# Minibinder variants against a PilZ domain-containing protein from Nitrospirota

Target sequence: MVVRKHPRFPVTFSGTLVQPDKLRYPGSLRDLSVKGCRVESIIRPFTGMQLEIHLELPGEATPLTVTKAAVRWTGSAGIGVEFLTVAPPQQERLNRIVQQLSSQAGHA

Starting minibinder, 69 residues: QSEAQLVAEYLSIIRGNFRSIKKVMPGMSNREAAERAANLFIDFYEKLGNTAKARAAKKAKEILLKEVQ

A model of the two together, with the target as the first chain:
């Protein structure tokens, strides 16, 4: 049996991607784990490129901030991103939302 | 999330983009910079078919345009 370290859950969250030149671009998250996400956006990044990401969480007024993330792949399914730097309060928010998604996915 | 909350959020984001554009291209008119700052979000949500977010972004654009005259 193959055990995934950090399962990914489908989502439909909006987000904002911040490139090194500080422009902000919209994105649509399609899955989420404690370690990363898949996002669709108009930006065309290269593998290894670093971004800041702000996630619009349901029911929360303040977006969740990932201060540093790295692009791991790009393709027709969007952009695969690994979270590199998440401040402790934001990590707690991330852990909570992923746990909620995990609880919901346990029932089909 | 209410339309008012979405408008406030998108207004905050596009204000930031407006300031970044004017810093990099100070000779660009305020109207053009505001349109570039906002149209990214409007076009994105229109293509996704998310009419609520597209409408909120349009209202945020209207507010920004009045602010920068």
């Amino acid at each position: 049996m193959v055990v995934r370290k950090h399962p990914r859950f489908p989502v439909t969250f909006s987000g904002t991607l911040v490139q090194p030149d500080k422009l902000r671009y919209p994105g649509s998250l399609r899955d989420l784990s404690v370690k990363g996400c898949r996002v669709e956006s108009i930006i065309r990044p290269f593998t290894g490129m670093q971004l800041e990401i702000h996630l619009e969480l349901p029911g929360e007024a303040t977006p969740l901030t990932v201060t540093k993330a790295a692009v791991r792949w790009t393709g027709s399914a969007g952009i695969g991103v690994e979270f590199l730097t998440v401040a402790p309060p934001q990590q707690e928010r991330l852990n909570r939302i992923v746990q909620q998604l995990s609880s919901q996915a346990g029932h089909a | 999330q209410s339309e008012a909350q979405l408008v406030a959020e998108y207004l905050s984001i596009i204000r930031g983009n407006f300031r970044s554009i004017k810093k990099v291209m100070p000779g660009m008119s305020n109207r053009e910079a505001a349109e570039r700052a906002a149209n990214l979000f409007i076009d994105f949500y229109e293509k996704l078919g998310n009419t609520a977010k597209a409408r909120a972004a349009k209202k945020a654009k209207e507010i920004l345009l009045k602010e920068v005259q």

The site on this PilZ domain-containing protein is mostly strand. It takes in target S14 to T16, K22 to S28, R30, E40 and E56, along with loop residues D21, S41 and I42.

The starting binder meets it with three helices. On helix 1, I13, N17 and I21 lie along target L23 and R24, while binder E9 sits near target E56. On helix 2, L40, F41, F44 and Y45 cover the surface around target Y25 and P26. From helix 3, K53 reaches target S14 and E56. All structures here are computed models, so every effect on binding is a prediction, not a measurement.

## The surface from target D21 to P26

Step 1 mutates L to S at position 40, on helix 2, and the variant is predicted to bind more tightly. Leucine rests against target Y25, whereas serine only grazes target R24, Y25, P26 and I42. Binder E9 also loses its contact with the like-charged target E56. Neither change clearly explains the gain. This variant becomes the running best.

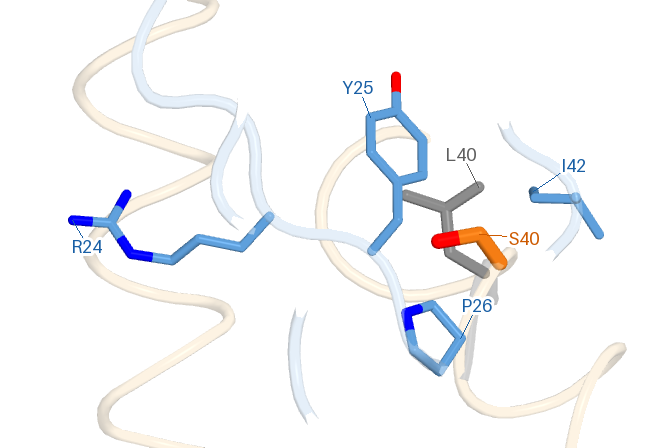
L to S at position 40, with the old side chain gray, the new one orange, and target R24, Y25, P26 and I42 blue. The close-ups each come from a single predicted structure, whose polar contacts are dashed; the description keeps to bonds found in a majority of the models.

Step 2 tries S to A at position 20, on helix 1, and computed binding goes down sharply. The serine makes only glancing contact with target D21 through R24, yet the alanine variant cannot be placed on the target with confidence. Such light contacts do not account for so large a drop. The running best keeps S20.

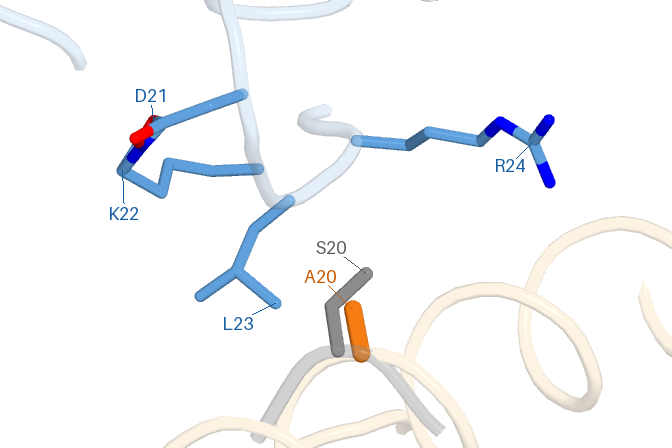
S to A at position 20, with target D21, K22, L23 and R24.

In step 3, V to K at position 24 gives what is expected to be a stronger binder. Valine at this helix 1 position has no lasting contact with the target. The longer, positively charged lysine forms a salt bridge with target D21, the likely source of the gain. Elsewhere, binder S40 settles against target Y25, and binder F44 against target E40. K24 is carried forward with S40.

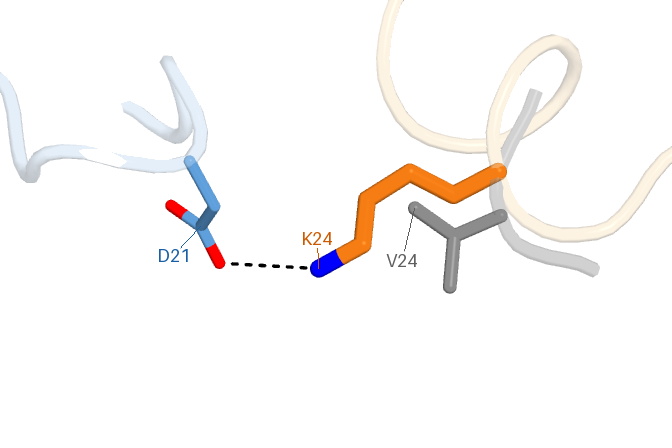
V to K at position 24, with target D21.

## Helix 2 over target Y25

Step 4 changes S to R at position 40, and the variant is predicted to bind more weakly. Serine simply lies against target Y25. Arginine adds a hydrogen bond to that residue and reaches target I42, but binder F44 loses its contact with target E40. The long, charged side chain may make its new contacts at a cost to the seating of the helix. S40 stays.

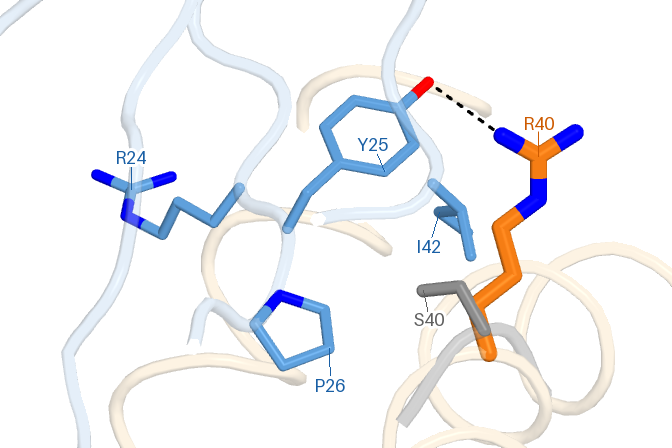
S to R at position 40, beside target R24, Y25, P26 and I42.

With S to I at position 40 in step 5, computed binding is about unchanged. Isoleucine touches target P26 as well as Y25, while binder F44 again comes away from target E40, and the two effects may cancel. Since isoleucine matches serine, small size alone cannot be the rule here. The running best keeps serine.

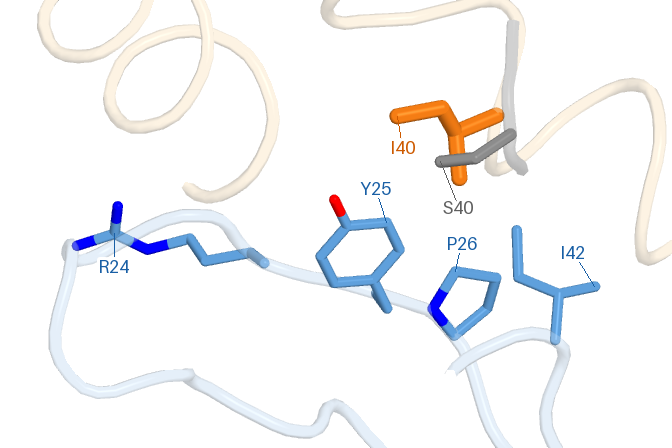
S to I at position 40, beside target R24, Y25, P26 and I42.

Step 6 mutates F to Y at position 41, and the result is expected to be a much weaker binder. Both rings sit against target R24, Y25 and P26, so the contacts offer no explanation. One possibility is that the added hydroxyl is crowded, or buried without a partner, in the middle of the interface. F41 is retained.

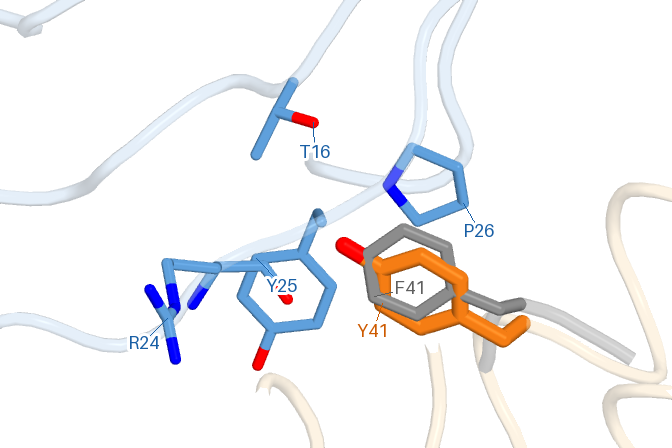
F to Y at position 41, with target T16, R24, Y25 and P26.

## Helix 3 at target S14

Step 7 changes K to R at position 53, and computed binding goes up by a large margin. Lysine donates a hydrogen bond to target S14. Arginine keeps that bond and also presses against the serine. The charge is the same, so the broad, flat guanidinium group probably fits this surface better, though the change in contacts is modest for such a gain. R53 joins S40 and K24 in the running best.

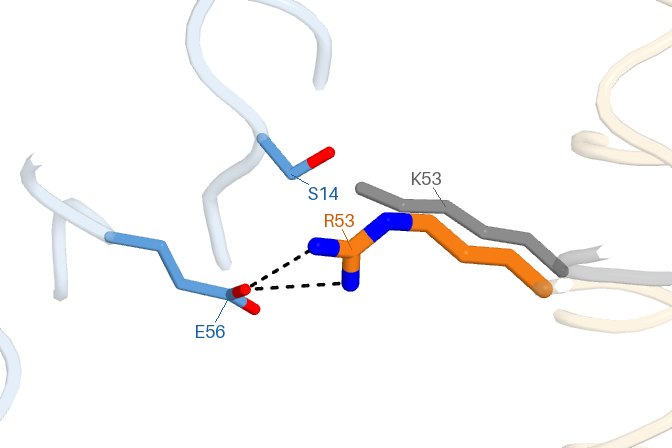
K to R at position 53, with target S14 and E56.

## Around target R24 and D21

In step 8, G to D at position 16 leaves predicted binding about where it was. Glycine, on helix 1, hardly reaches target R24, whereas aspartate lies against it and forms a salt bridge. The new ion pair may only repay the cost of drawing two charges partly out of water. The mutation is not kept.

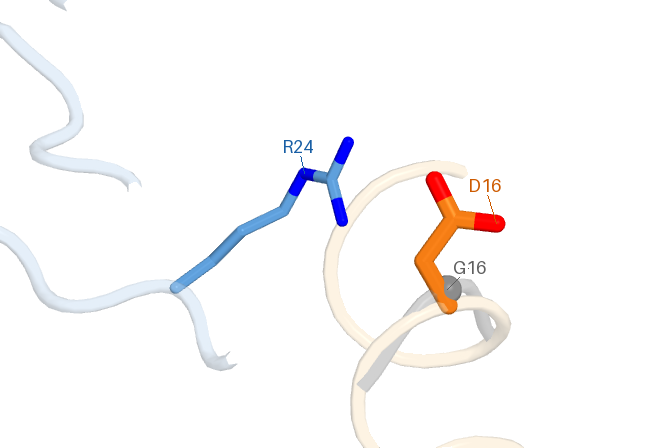
G to D at position 16, with target R24.

Step 9 makes the neighboring mutation, N to D at position 17, and the variant is predicted to bind far more weakly. Both side chains touch target R24 and hydrogen bond to its backbone, and aspartate also touches target L23. The chemistry differs more than the contacts do. An amide can both donate and accept hydrogen bonds along a strand, while a carboxylate only accepts and is costlier to bury, which may explain the loss. N17 stays.

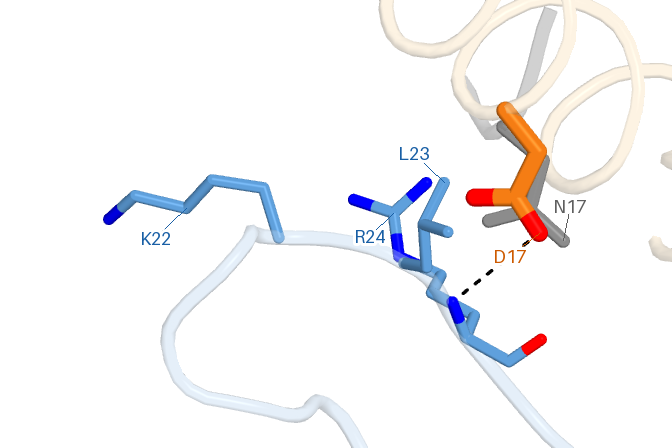
N to D at position 17, with target K22, L23 and R24.

Step 10 changes K to V at position 24, and computed binding goes down. Restoring the starting valine removes the salt bridge to target D21 and puts no stable contact in its place. This mirrors step 3 and suggests that the charge pair still matters with binder R53 present. The running best keeps K24.

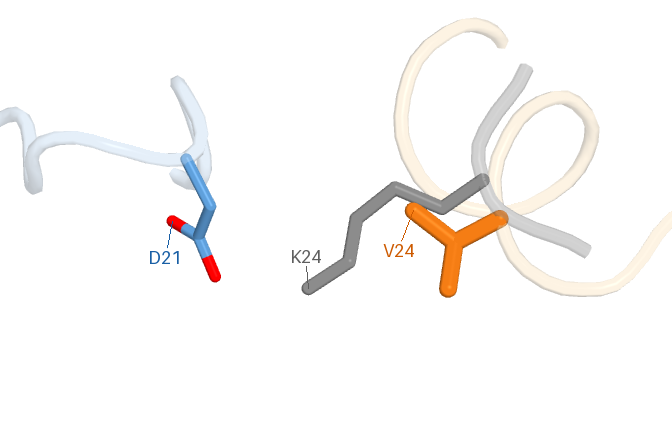
K to V at position 24, with target D21.

## Helix 2 between target T16 and P26

After F to H at position 41 in step 11, the design is expected to be a far weaker binder. Phenylalanine in the running best touches target T16, R24, Y25 and P26. Histidine gains a hydrogen bond to the backbone of target R24 but packs against only Y25 and P26. The polar bond apparently cannot replace the broader nonpolar contact, and the mutation is dropped.

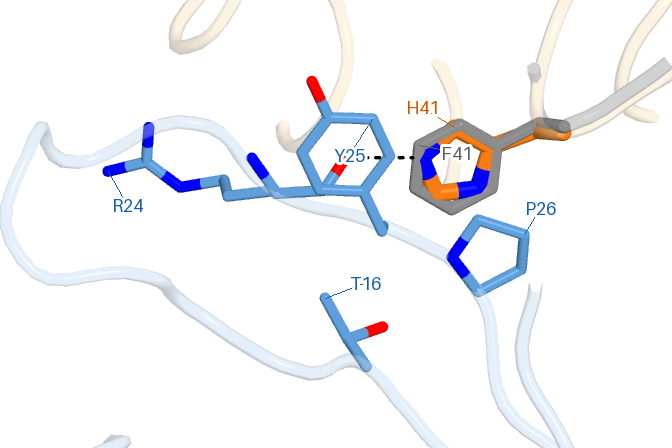
F to H at position 41, among target T16, R24, Y25 and P26.

Step 12 tries F to D at position 41, and computed binding falls steeply. With a short, charged side chain in place of the ring that spans target T16 and R24 to P26, the model finds no reliable bound arrangement. Together with tyrosine and histidine, this suggests that the spot tolerates polar groups poorly. F41 remains.

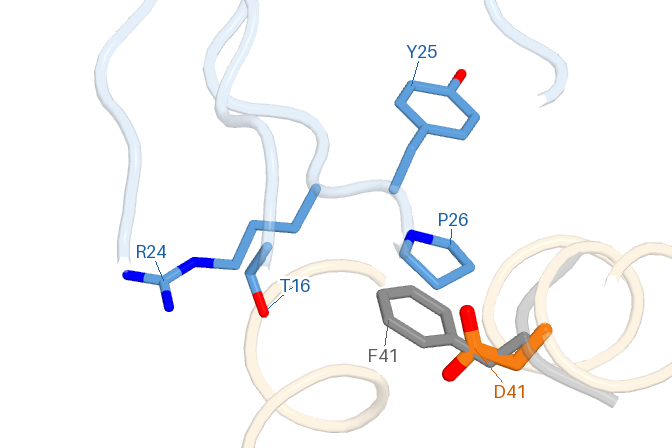
F to D at position 41, among target T16, R24, Y25 and P26.

## Along helix 1

Step 13 repeats S to A at position 20, now with binder K24 and R53 in place, and predicted binding is about the same. Where serine skims target D21 through R24, alanine rests on target K22, and binder E9 regains contact with target E56. The large loss of step 2 does not recur, perhaps because the mutations adopted since then steady the complex. The running best is unchanged.

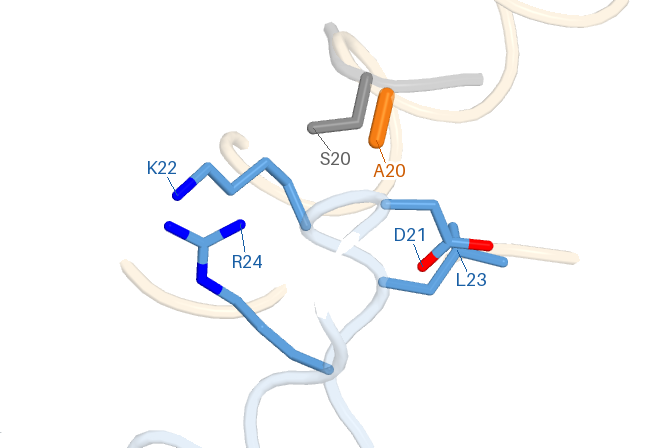
S to A at position 20, near target D21, K22, L23 and R24.

Step 14 mutates N to V at position 17, giving a variant predicted to bind much more weakly. Asparagine hydrogen bonds to the backbone of target R24, which the nonpolar valine side chain cannot do. The variant has no dependable placement on the target, so blaming the missing bond is an inference. N17 is kept.

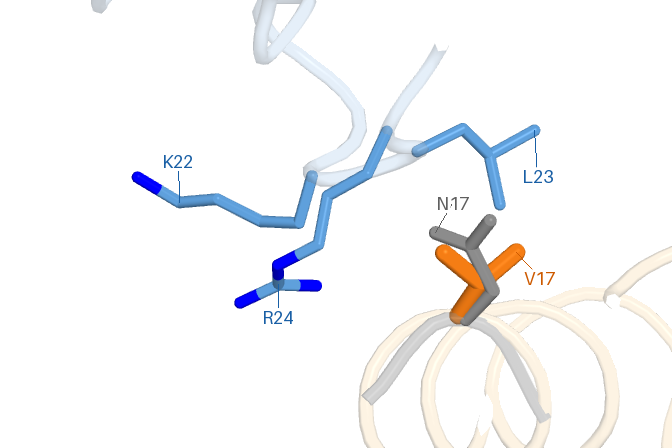
N to V at position 17, laid onto the earlier design's pose, with target K22, L23 and R24.

In step 15, I to V at position 21 has little effect on computed binding. Isoleucine leans on target L23, and valine, one carbon shorter, only brushes it. Binder S20 picks up contact with that same leucine, which may offset the loss. The running best keeps I21.

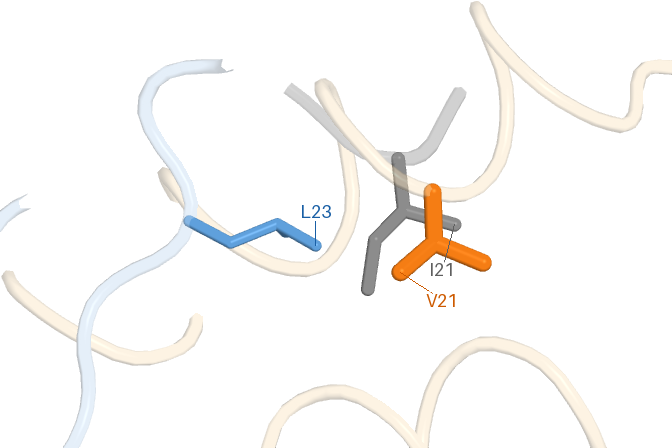
I to V at position 21, with target L23.

Step 16 changes Y to F at position 10, and the variant is predicted to bind about as tightly as the running best. Neither ring makes a consistent contact with the target, so removing the hydroxyl probably leaves the interface undisturbed. Y10 stays.

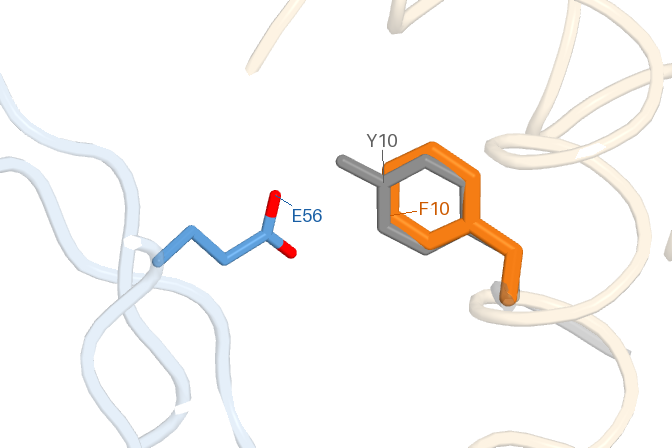
Y to F at position 10, with target E56.

Step 17 mutates S to V at position 20, and computed binding goes up. In place of serine's faint contacts, valine sits against both target K22 and L23, and binder E9 again touches target E56. Alanine in step 13 also brings that E9 contact but rests only on target K22. The added nonpolar contact with target L23 is therefore a plausible reason for the gain. V20 enters the running best.

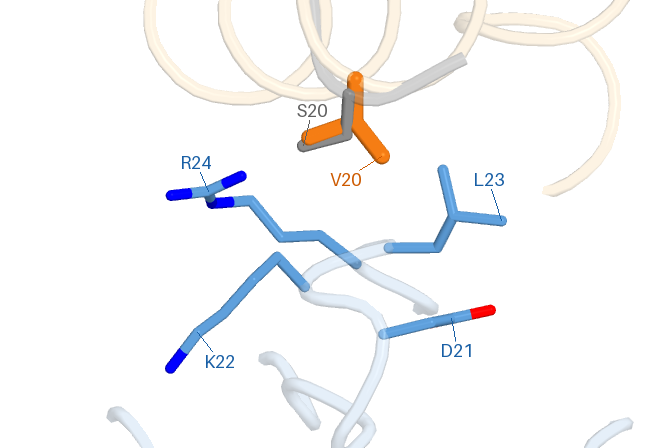
S to V at position 20, near target D21, K22, L23 and R24.

Step 18 repeats N to D at position 17, this time alongside V20, and the result is expected to be a weaker binder. Aspartate keeps the contacts with target L23 and R24, including the backbone hydrogen bond, and adds a salt bridge to R24. However, binder V20 parts from target K22, and binder E9 from target E56. The drop is smaller than in step 9, but even a paired carboxylate seems a poor substitute for the amide. N17 is retained.

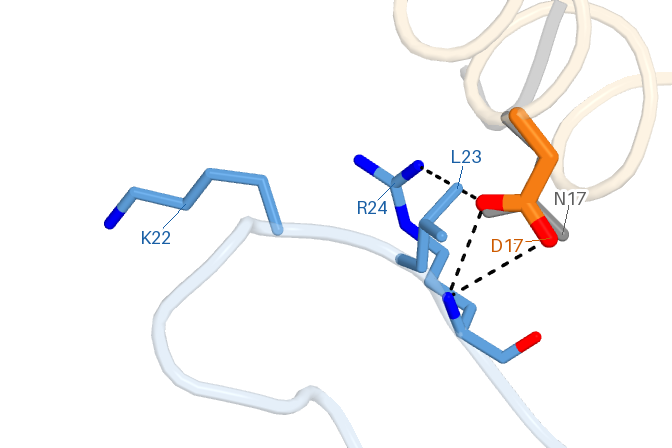
N to D at position 17, near target K22, L23 and R24.

## The whole interface

The overall best is the design from step 17. It carries S to V at position 20, V to K at position 24, L to S at position 40 and K to R at position 53. It is predicted to bind far more tightly than the start, and its interface is modeled with confidence.

Final sequence: QSEAQLVAEYLSIIRGNFRVIKKKMPGMSNREAAERAANSFIDFYEKLGNTARARAAKKAKEILLKEVQ

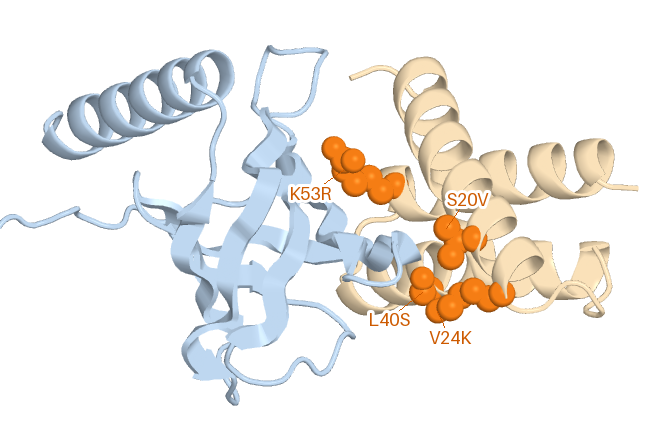
The final complex, with the target pale blue, the binder pale orange and the side chains that differ from the start as orange spheres.

At the center of the interface, the predictions favor phenylalanine at binder position 41, against target R24, Y25 and P26, and asparagine at position 17, bonded to the backbone of target R24. Around these, they favor arginine at position 53 against target S14, lysine at position 24 opposite target D21, and valine at position 20 on target K22 and L23. In the final model, binder R53 also forms a salt bridge with target E56, as the starting lysine does. Binder I13, F44 and Y45 add packing, although no step tests them.

The models are more permissive at position 40, where serine and isoleucine fare alike, and at position 21, where valine can stand in for isoleucine. They argue against tyrosine, histidine or aspartate at 41, aspartate or valine at 17, valine at 24, and leucine or arginine at 40. An extra hydrogen bond or salt bridge does not by itself raise predicted binding, and the favored designs add contacts around the central ring and amide while leaving both intact.